# A helical minibinder for ribosomal protein bL9

An isoleucine on a loop stands out at this binding site, a hydrophobic side chain on a surface rich in lysine, glutamate and aspartate. The target is the large ribosomal subunit protein bL9 from Syntrophobacter fumaroxidans, and the binder is a 71-residue minibinder with four helices.

Target sequence: MKVILTENLSSLGQIGQVVNVAPGYARNYLFPQGLALEATGKNVKELDHRKRVLAAKREKIRQEMLSVAEKINQVKLVLRRKVADEDKLYGSVSAADIQSALEERGFIVARKDIQLDQPIKQLGEFTVSVRVDAQIAATVGVVVEKEE

Starting binder sequence: SYSGLSPQNRKAIELAEKYKKKFPENARLFEKLIEELKKGKSFEEIIEAVLEGGESESLLVIVYRIYRQVD

In silico complex, binder last:
Amino acid sequence: MKVILTENLSSLGQIGQVVNVAPGYARNYLFPQGLALEATGKNVKELDHRKRVLAAKREKIRQEMLSVAEKINQVKLVLRRKVADEDKLYGSVSAADIQSALEERGFIVARKDIQLDQPIKQLGEFTVSVRVDAQIAATVGVVVEKEE
Amino acid sequence: SYSGLSPQNRKAIELAEKYKKKFPENARLFEKLIEELKKGKSFEEIIEAVLEGGESESLLVIVYRIYRQVD
Repeated sequence: MKVILTENLSSLGQIGQVVNVAPGYARNYLFPQGLALEATGKNVKELDHRKRVLAAKREKIRQEMLSVAEKINQVKLVLRRKVADEDKLYGSVSAADIQSALEERGFIVARKDIQLDQPIKQLGEFTVSVRVDAQIAATVGVVVEKEE
Repeated sequence: SYSGLSPQNRKAIELAEKYKKKFPENARLFEKLIEELKKGKSFEEIIEAVLEGGESESLLVIVYRIYRQVD
């Protein structure tokens, strides 16, 4: 029987795909688990509606993420570190340190979205790219100052 | 494994508990998120519930940012 997937299923396909499955598999597993619908004209139209609703909700999230990115663009983090020799730090400023500093400012960001090729090992001013969404990036200013 | 909870939802609960402690002014929002995650809801279902319930835009951003960490 033909069914429309309502979830991504690695063995069957992606959400919105129409696939052919055994009727028992559909009735006893897919339908009760909410993983698929029978591929009727009514269910095809209902799935198309749900896809539009989900797309609108994702766009609303994207707009919120643009607002977050603008706020992060205005942020300048000041990190104070002990100096080992002139401008060299005893340690470094890592992506984890930047994540923690952003969290203190009320910004929850994933460490993997902080684009720092190598830890900062010296005093100075740095610009660090932060991915807020798949296609939205912000830049945060990072100032590393000597701790007295 | 535990019934009804994906690895993503388990990790998301762990993060939400961490952030609830870190941001006590938003504790109610994190508690709401944890409650929904424990029901085994997907990211899409939680977003839909937040939007339909008229919850604040801050909760929506928090939910999305947590899922970035577990995705």

That isoleucine is target I108. All structures and outcomes here are computed predictions, and none has been tested experimentally. Each variant changes the binder and is compared with the baseline, meaning the best design so far.

## Helices 3 and 4 and the loop between them

The predicted effect of I47->L on binding, judged against the starting design, is neutral. This change in helix 3 moves the branch point of a hydrophobic side chain while keeping its size. Neither version settles into a reliable position on the target, so there are no contacts to compare. The starting design remains the baseline.

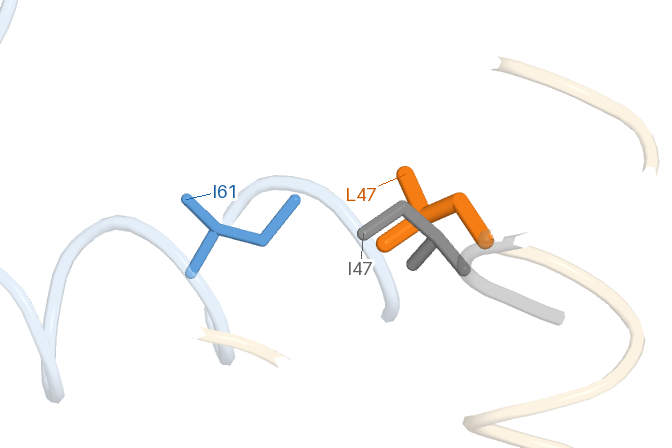
Binder change I47->L near target I61, with the old side chain in gray, the new one in orange and the target in blue. In every panel, a dashed line is a polar contact in that particular model; the text counts only contacts that most of the models share.

R68->H is predicted to leave affinity as poor as the baseline's. Histidine replaces a long, positive side chain on helix 4 with a shorter, mostly neutral ring. The binder's placement is uncertain with either residue, so the comparison says little about what this position prefers. R68 stays.

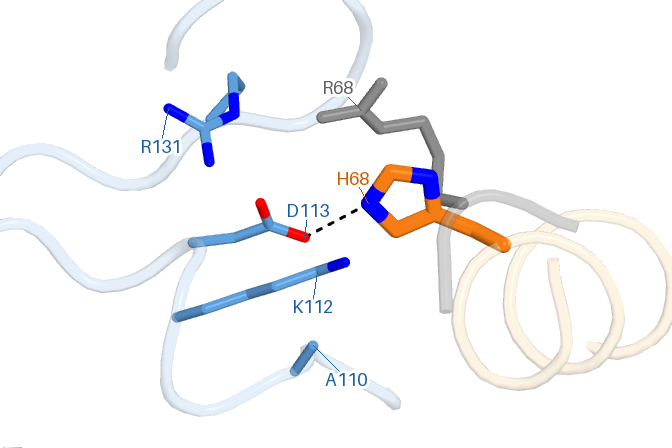
Binder change R68->H with target A110, K112, D113 and R131.

R68->E is likewise expected to leave the binder just as weak as the baseline. This time the charge is reversed, and there is still no dependable binding arrangement in which to read its effect. The change is not kept.

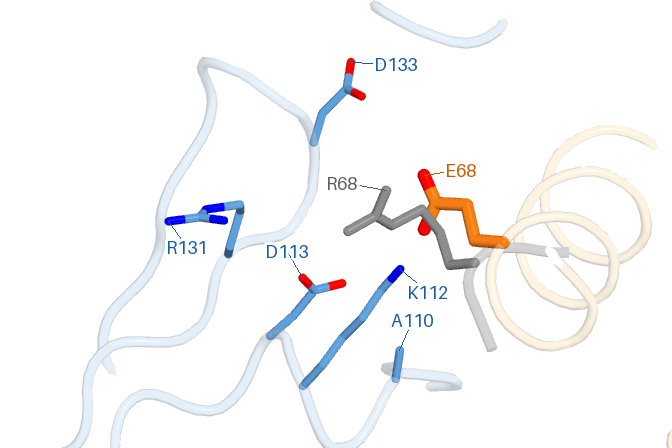
Binder change R68->E with target A110, K112, D113, R131 and D133.

The modelled effect of E57->S on binding is a large improvement over the baseline. The binder now takes a well-defined position, with its S57, on helix 4, hydrogen bonding to target E64. A glutamate here would probably bring two negative charges together, whereas serine is small, uncharged and able to donate a hydrogen bond. This variant becomes the baseline.

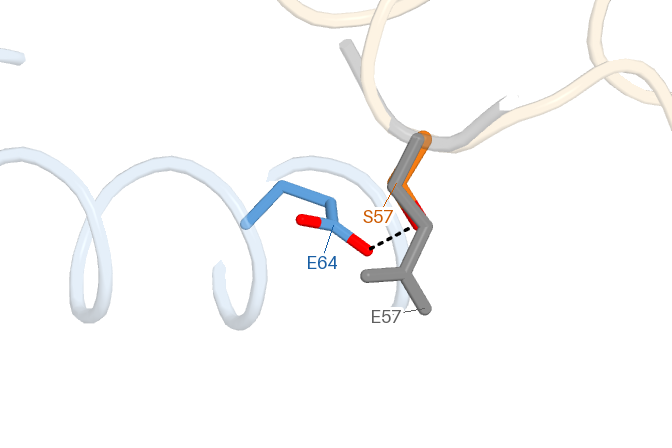
Binder change E57->S beside target E64.

R65->Q is predicted to roughly preserve the baseline's affinity. On helix 4, the arginine lies against target M65, I108 and V132 and hydrogen bonds to the backbones of the latter two. The shorter glutamine keeps only the packing and backbone bond at I108.

Elsewhere, binder I47, V61 and R68 gain contact with target I61, E64 and D133, respectively, while binder E52 loses its salt bridge to target K57 and binder V61 leaves target V68. These gains and losses may offset one another. The baseline keeps R65.

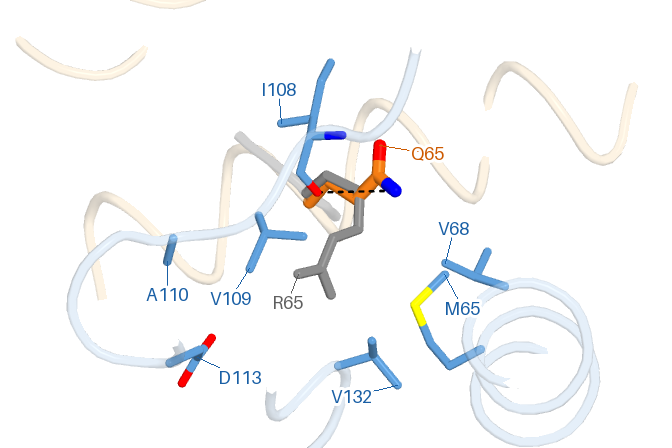
Binder change R65->Q among target residues including M65, I108 and V132.

E55->D is expected to leave the binder about as potent as the baseline. Position 55 lies in the loop between helices 3 and 4, where neither acidic side chain makes lasting contact with the target. A salt bridge from binder K22 to target E104 disappears at no apparent cost. The change is not carried forward.

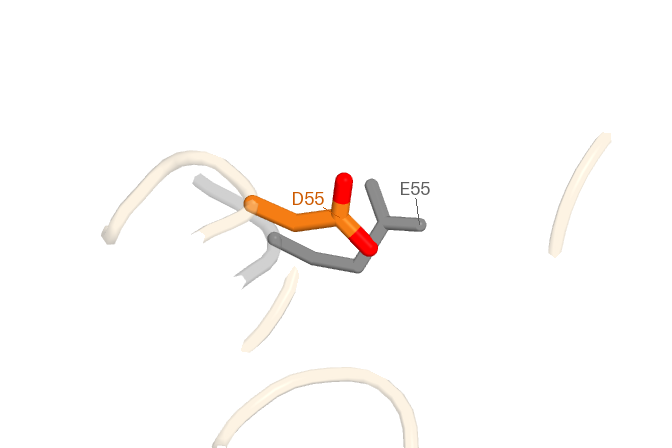
Binder change E55->D, with no target residue near enough to show.

## Contacts with the target's charged side chains

The computed effect of R68->N on binding is a large reduction from the baseline. Binder R68 forms a salt bridge with target D113 and a backbone hydrogen bond with K112, although it also sits near the positive R131. With asparagine, the binder no longer docks reliably. The arginine's reach and charge seem to outweigh any repulsion from R131, a contribution that the poorly placed starting design could not reveal. R68 is retained.

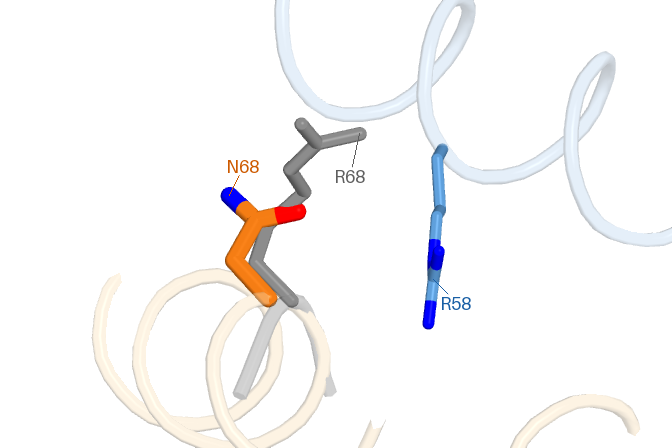
Binder change R68->N with target R58, the old binder overlaid on the new pose.

Y19->A is predicted to reduce affinity sharply compared with the baseline. This helix 1 tyrosine hydrogen bonds to target E103 and rests against both E103 and I108. Alanine has neither the hydroxyl nor the ring, and the complex loses its defined arrangement. Both features go at once, so their contributions cannot be separated. Y19 stays.

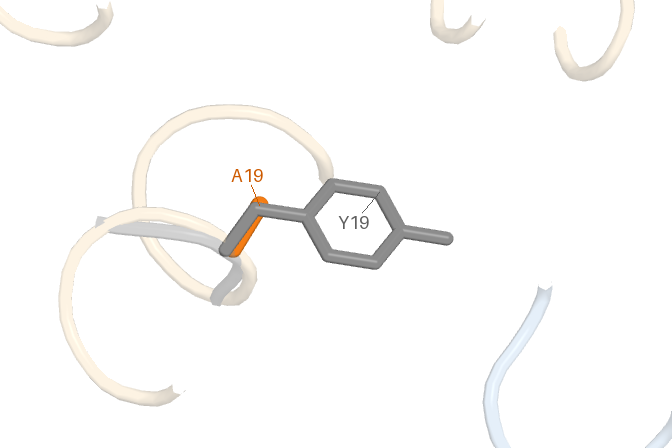
Binder change Y19->A, the old binder overlaid on the new pose, with no target residue close enough to draw.

E48->D is expected to make the binder more potent than the baseline. On helix 3, the glutamate both lies against target K57 and forms a salt bridge with it, while aspartate keeps just the salt bridge. The contacts alone do not explain the gain, though a shorter side chain may give up less freedom in making the same ion pair. The baseline now carries E57->S + E48->D.

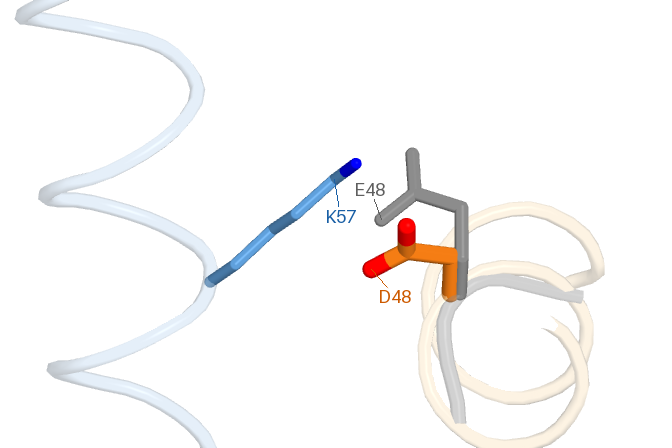
Binder change E48->D beside target K57.

The predicted effect of E52->I on binding is a large drop from this baseline. Binder E52, a turn further along helix 3, also pairs with target K57, whereas isoleucine makes no persistent target contact. Binder L60 shifts from target E64 to I61, and binder V61 gains contact with target M65.

Losing a negative charge near K57 is a plausible cause. However, the same salt bridge disappears harmlessly with R65->Q, so that one contact is unlikely to be the whole explanation. E52 is retained.

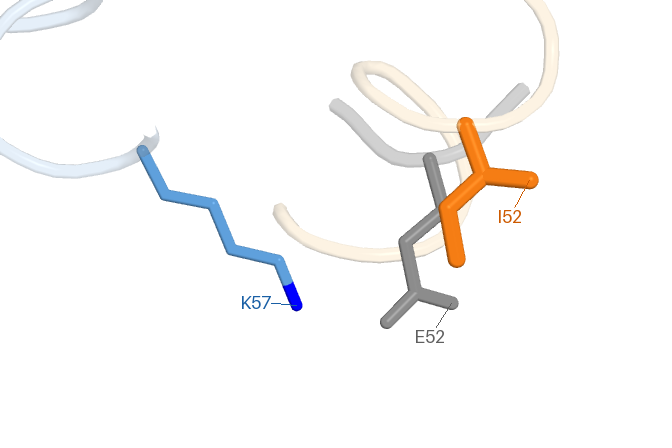
Binder change E52->I beside target K57.

R68->E, made this time on the current baseline, is predicted to reduce affinity greatly. The arginine's salt bridge to target D113 and backbone bond to K112 give way to a complex with no reliable geometry. Glutamate would probably be repelled by D113, and the asparagine result suggests that simply removing the arginine is already costly. The same change likely looks neutral in the starting design because there is little predicted binding to lose. It is again set aside.

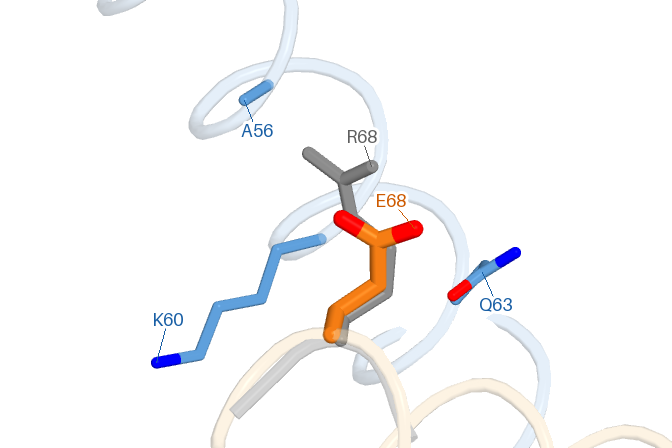
Binder change R68->E with target A56, K60 and Q63, the old binder overlaid on the new pose.

## Nonpolar contacts and the surrounding scaffold

Q69->M is expected to render the binder more potent than the baseline. Near the end of helix 4, glutamine touches target V109 and A110, while methionine keeps A110 and reaches I108 in place of V109. Binder L60 also gains contact with target I61. A flexible, nonpolar side chain plausibly suits this hydrophobic stretch of loop better than an amide does. The change joins the baseline.

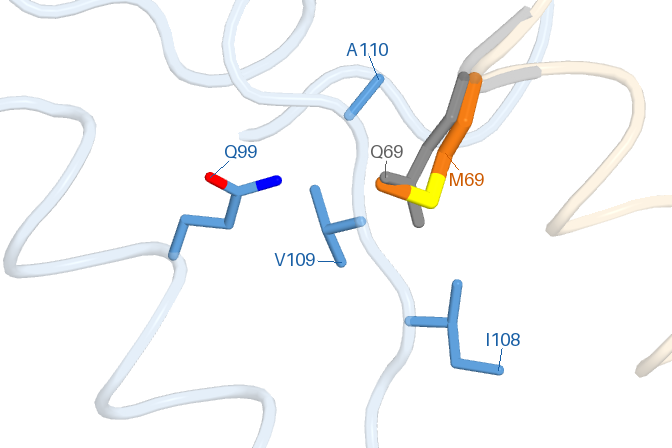
Binder change Q69->M with target Q99, I108, V109 and A110.

The modelled effect of F23->Y on binding, judged against the baseline, is neutral. From the loop after helix 1, phenylalanine contacts target E103, G106 and I108. Tyrosine keeps the latter two and hydrogen bonds to the backbone of E103. That bond may be offset by losses elsewhere, as binder K22 parts from target E104 and binder L60 from target K60 and I61. F23 stays.

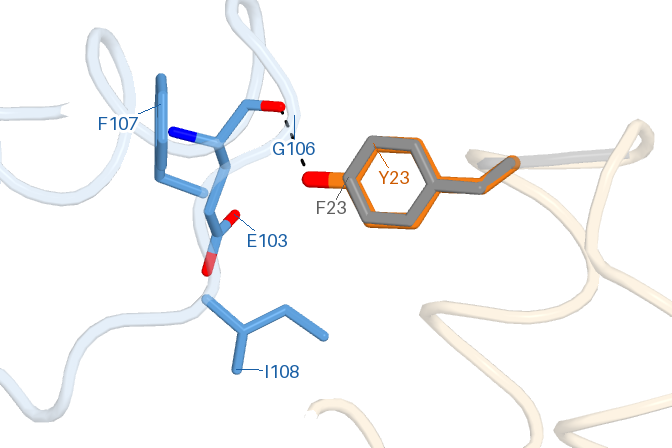
Binder change F23->Y with target E103, G106, F107 and I108.

A12->L is predicted to lower affinity relative to the baseline. Neither residue at this helix 1 position makes steady contact with the target, so the effect is probably indirect. Further along the helix, binder K18 loses its salt bridge to target E103, and binder K22 loses its contacts with E103 and E104.

The bulkier leucine may shift how helix 1 sits. New packing of binder R68 against target D113 and a salt bridge from binder D71 to target K112 apparently do not compensate. The baseline keeps A12.

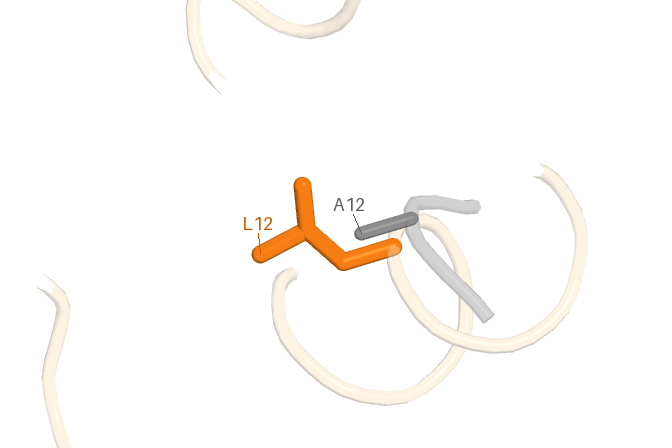
Binder change A12->L, with no target residue near enough to show.

L51->Y is expected to leave the binder about as potent as the baseline. The helix 3 leucine sits against target K57, K60 and I61, and tyrosine keeps only the two lysines. Binder S57 gains a hydrogen bond to target K60, and binder V61 moves from target V68 to E64. Binder F23 loses contact with target I108, and binder E52 its salt bridge to K57. The interface seems to accommodate the ring without net benefit, so L51 stays.

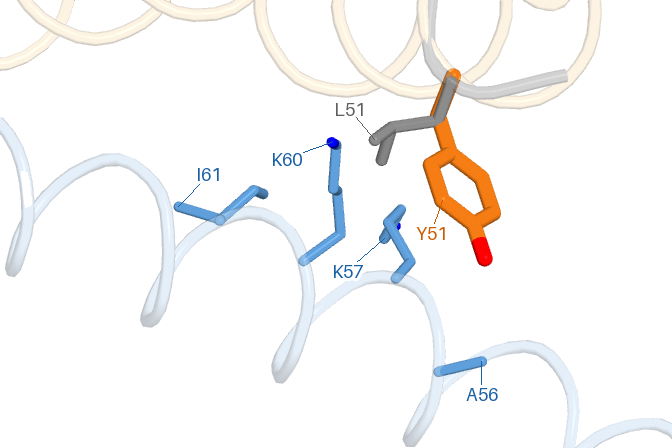
Binder change L51->Y with target A56, K57, K60 and I61.

## The whole interface

The best design overall carries E48->D + E57->S + Q69->M. It has a confidently modelled interface and is predicted to bind far better than the starting design.

Final binder sequence: SYSGLSPQNRKAIELAEKYKKKFPENARLFEKLIEELKKGKSFEEIIDAVLEGGESSSLLVIVYRIYRMVD

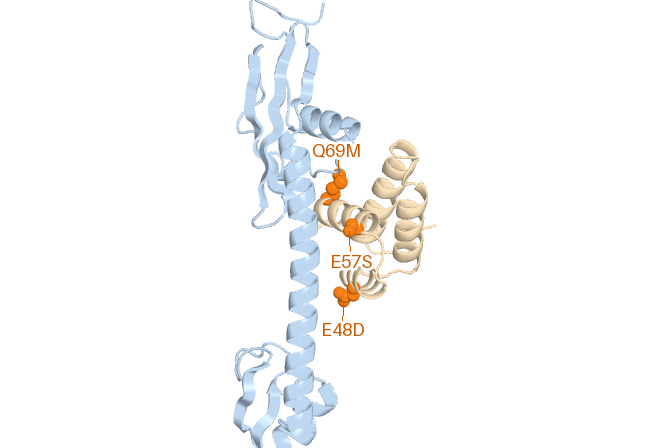
The final complex, with the target in pale blue, the binder in pale orange and the side chains changed from the start as orange spheres.

The predictions favor a binder that surrounds target I108 with large side chains, here Y19, F23, F30, R65 and M69. Tyrosine is strongly preferred to alanine at position 19, where it also bonds to target E103, and nonpolar methionine is preferred to glutamine at 69. Position 23 accepts phenylalanine or tyrosine, and 65 accepts arginine or glutamine. Against the target's helix, binder position 51 takes leucine or tyrosine.

Around this packing, the predictions favor matched charges: arginine at binder position 68 for target D113, and acids at 48 and 52 for target K57, with the shorter aspartate preferred at 48. At binder position 57, facing target E64, they favor a small, neutral hydrogen bond donor such as serine. The choices to avoid in the binder are glutamate at 57, asparagine or glutamate at 68, a hydrophobic isoleucine at 52, alanine at 19 and added bulk at 12.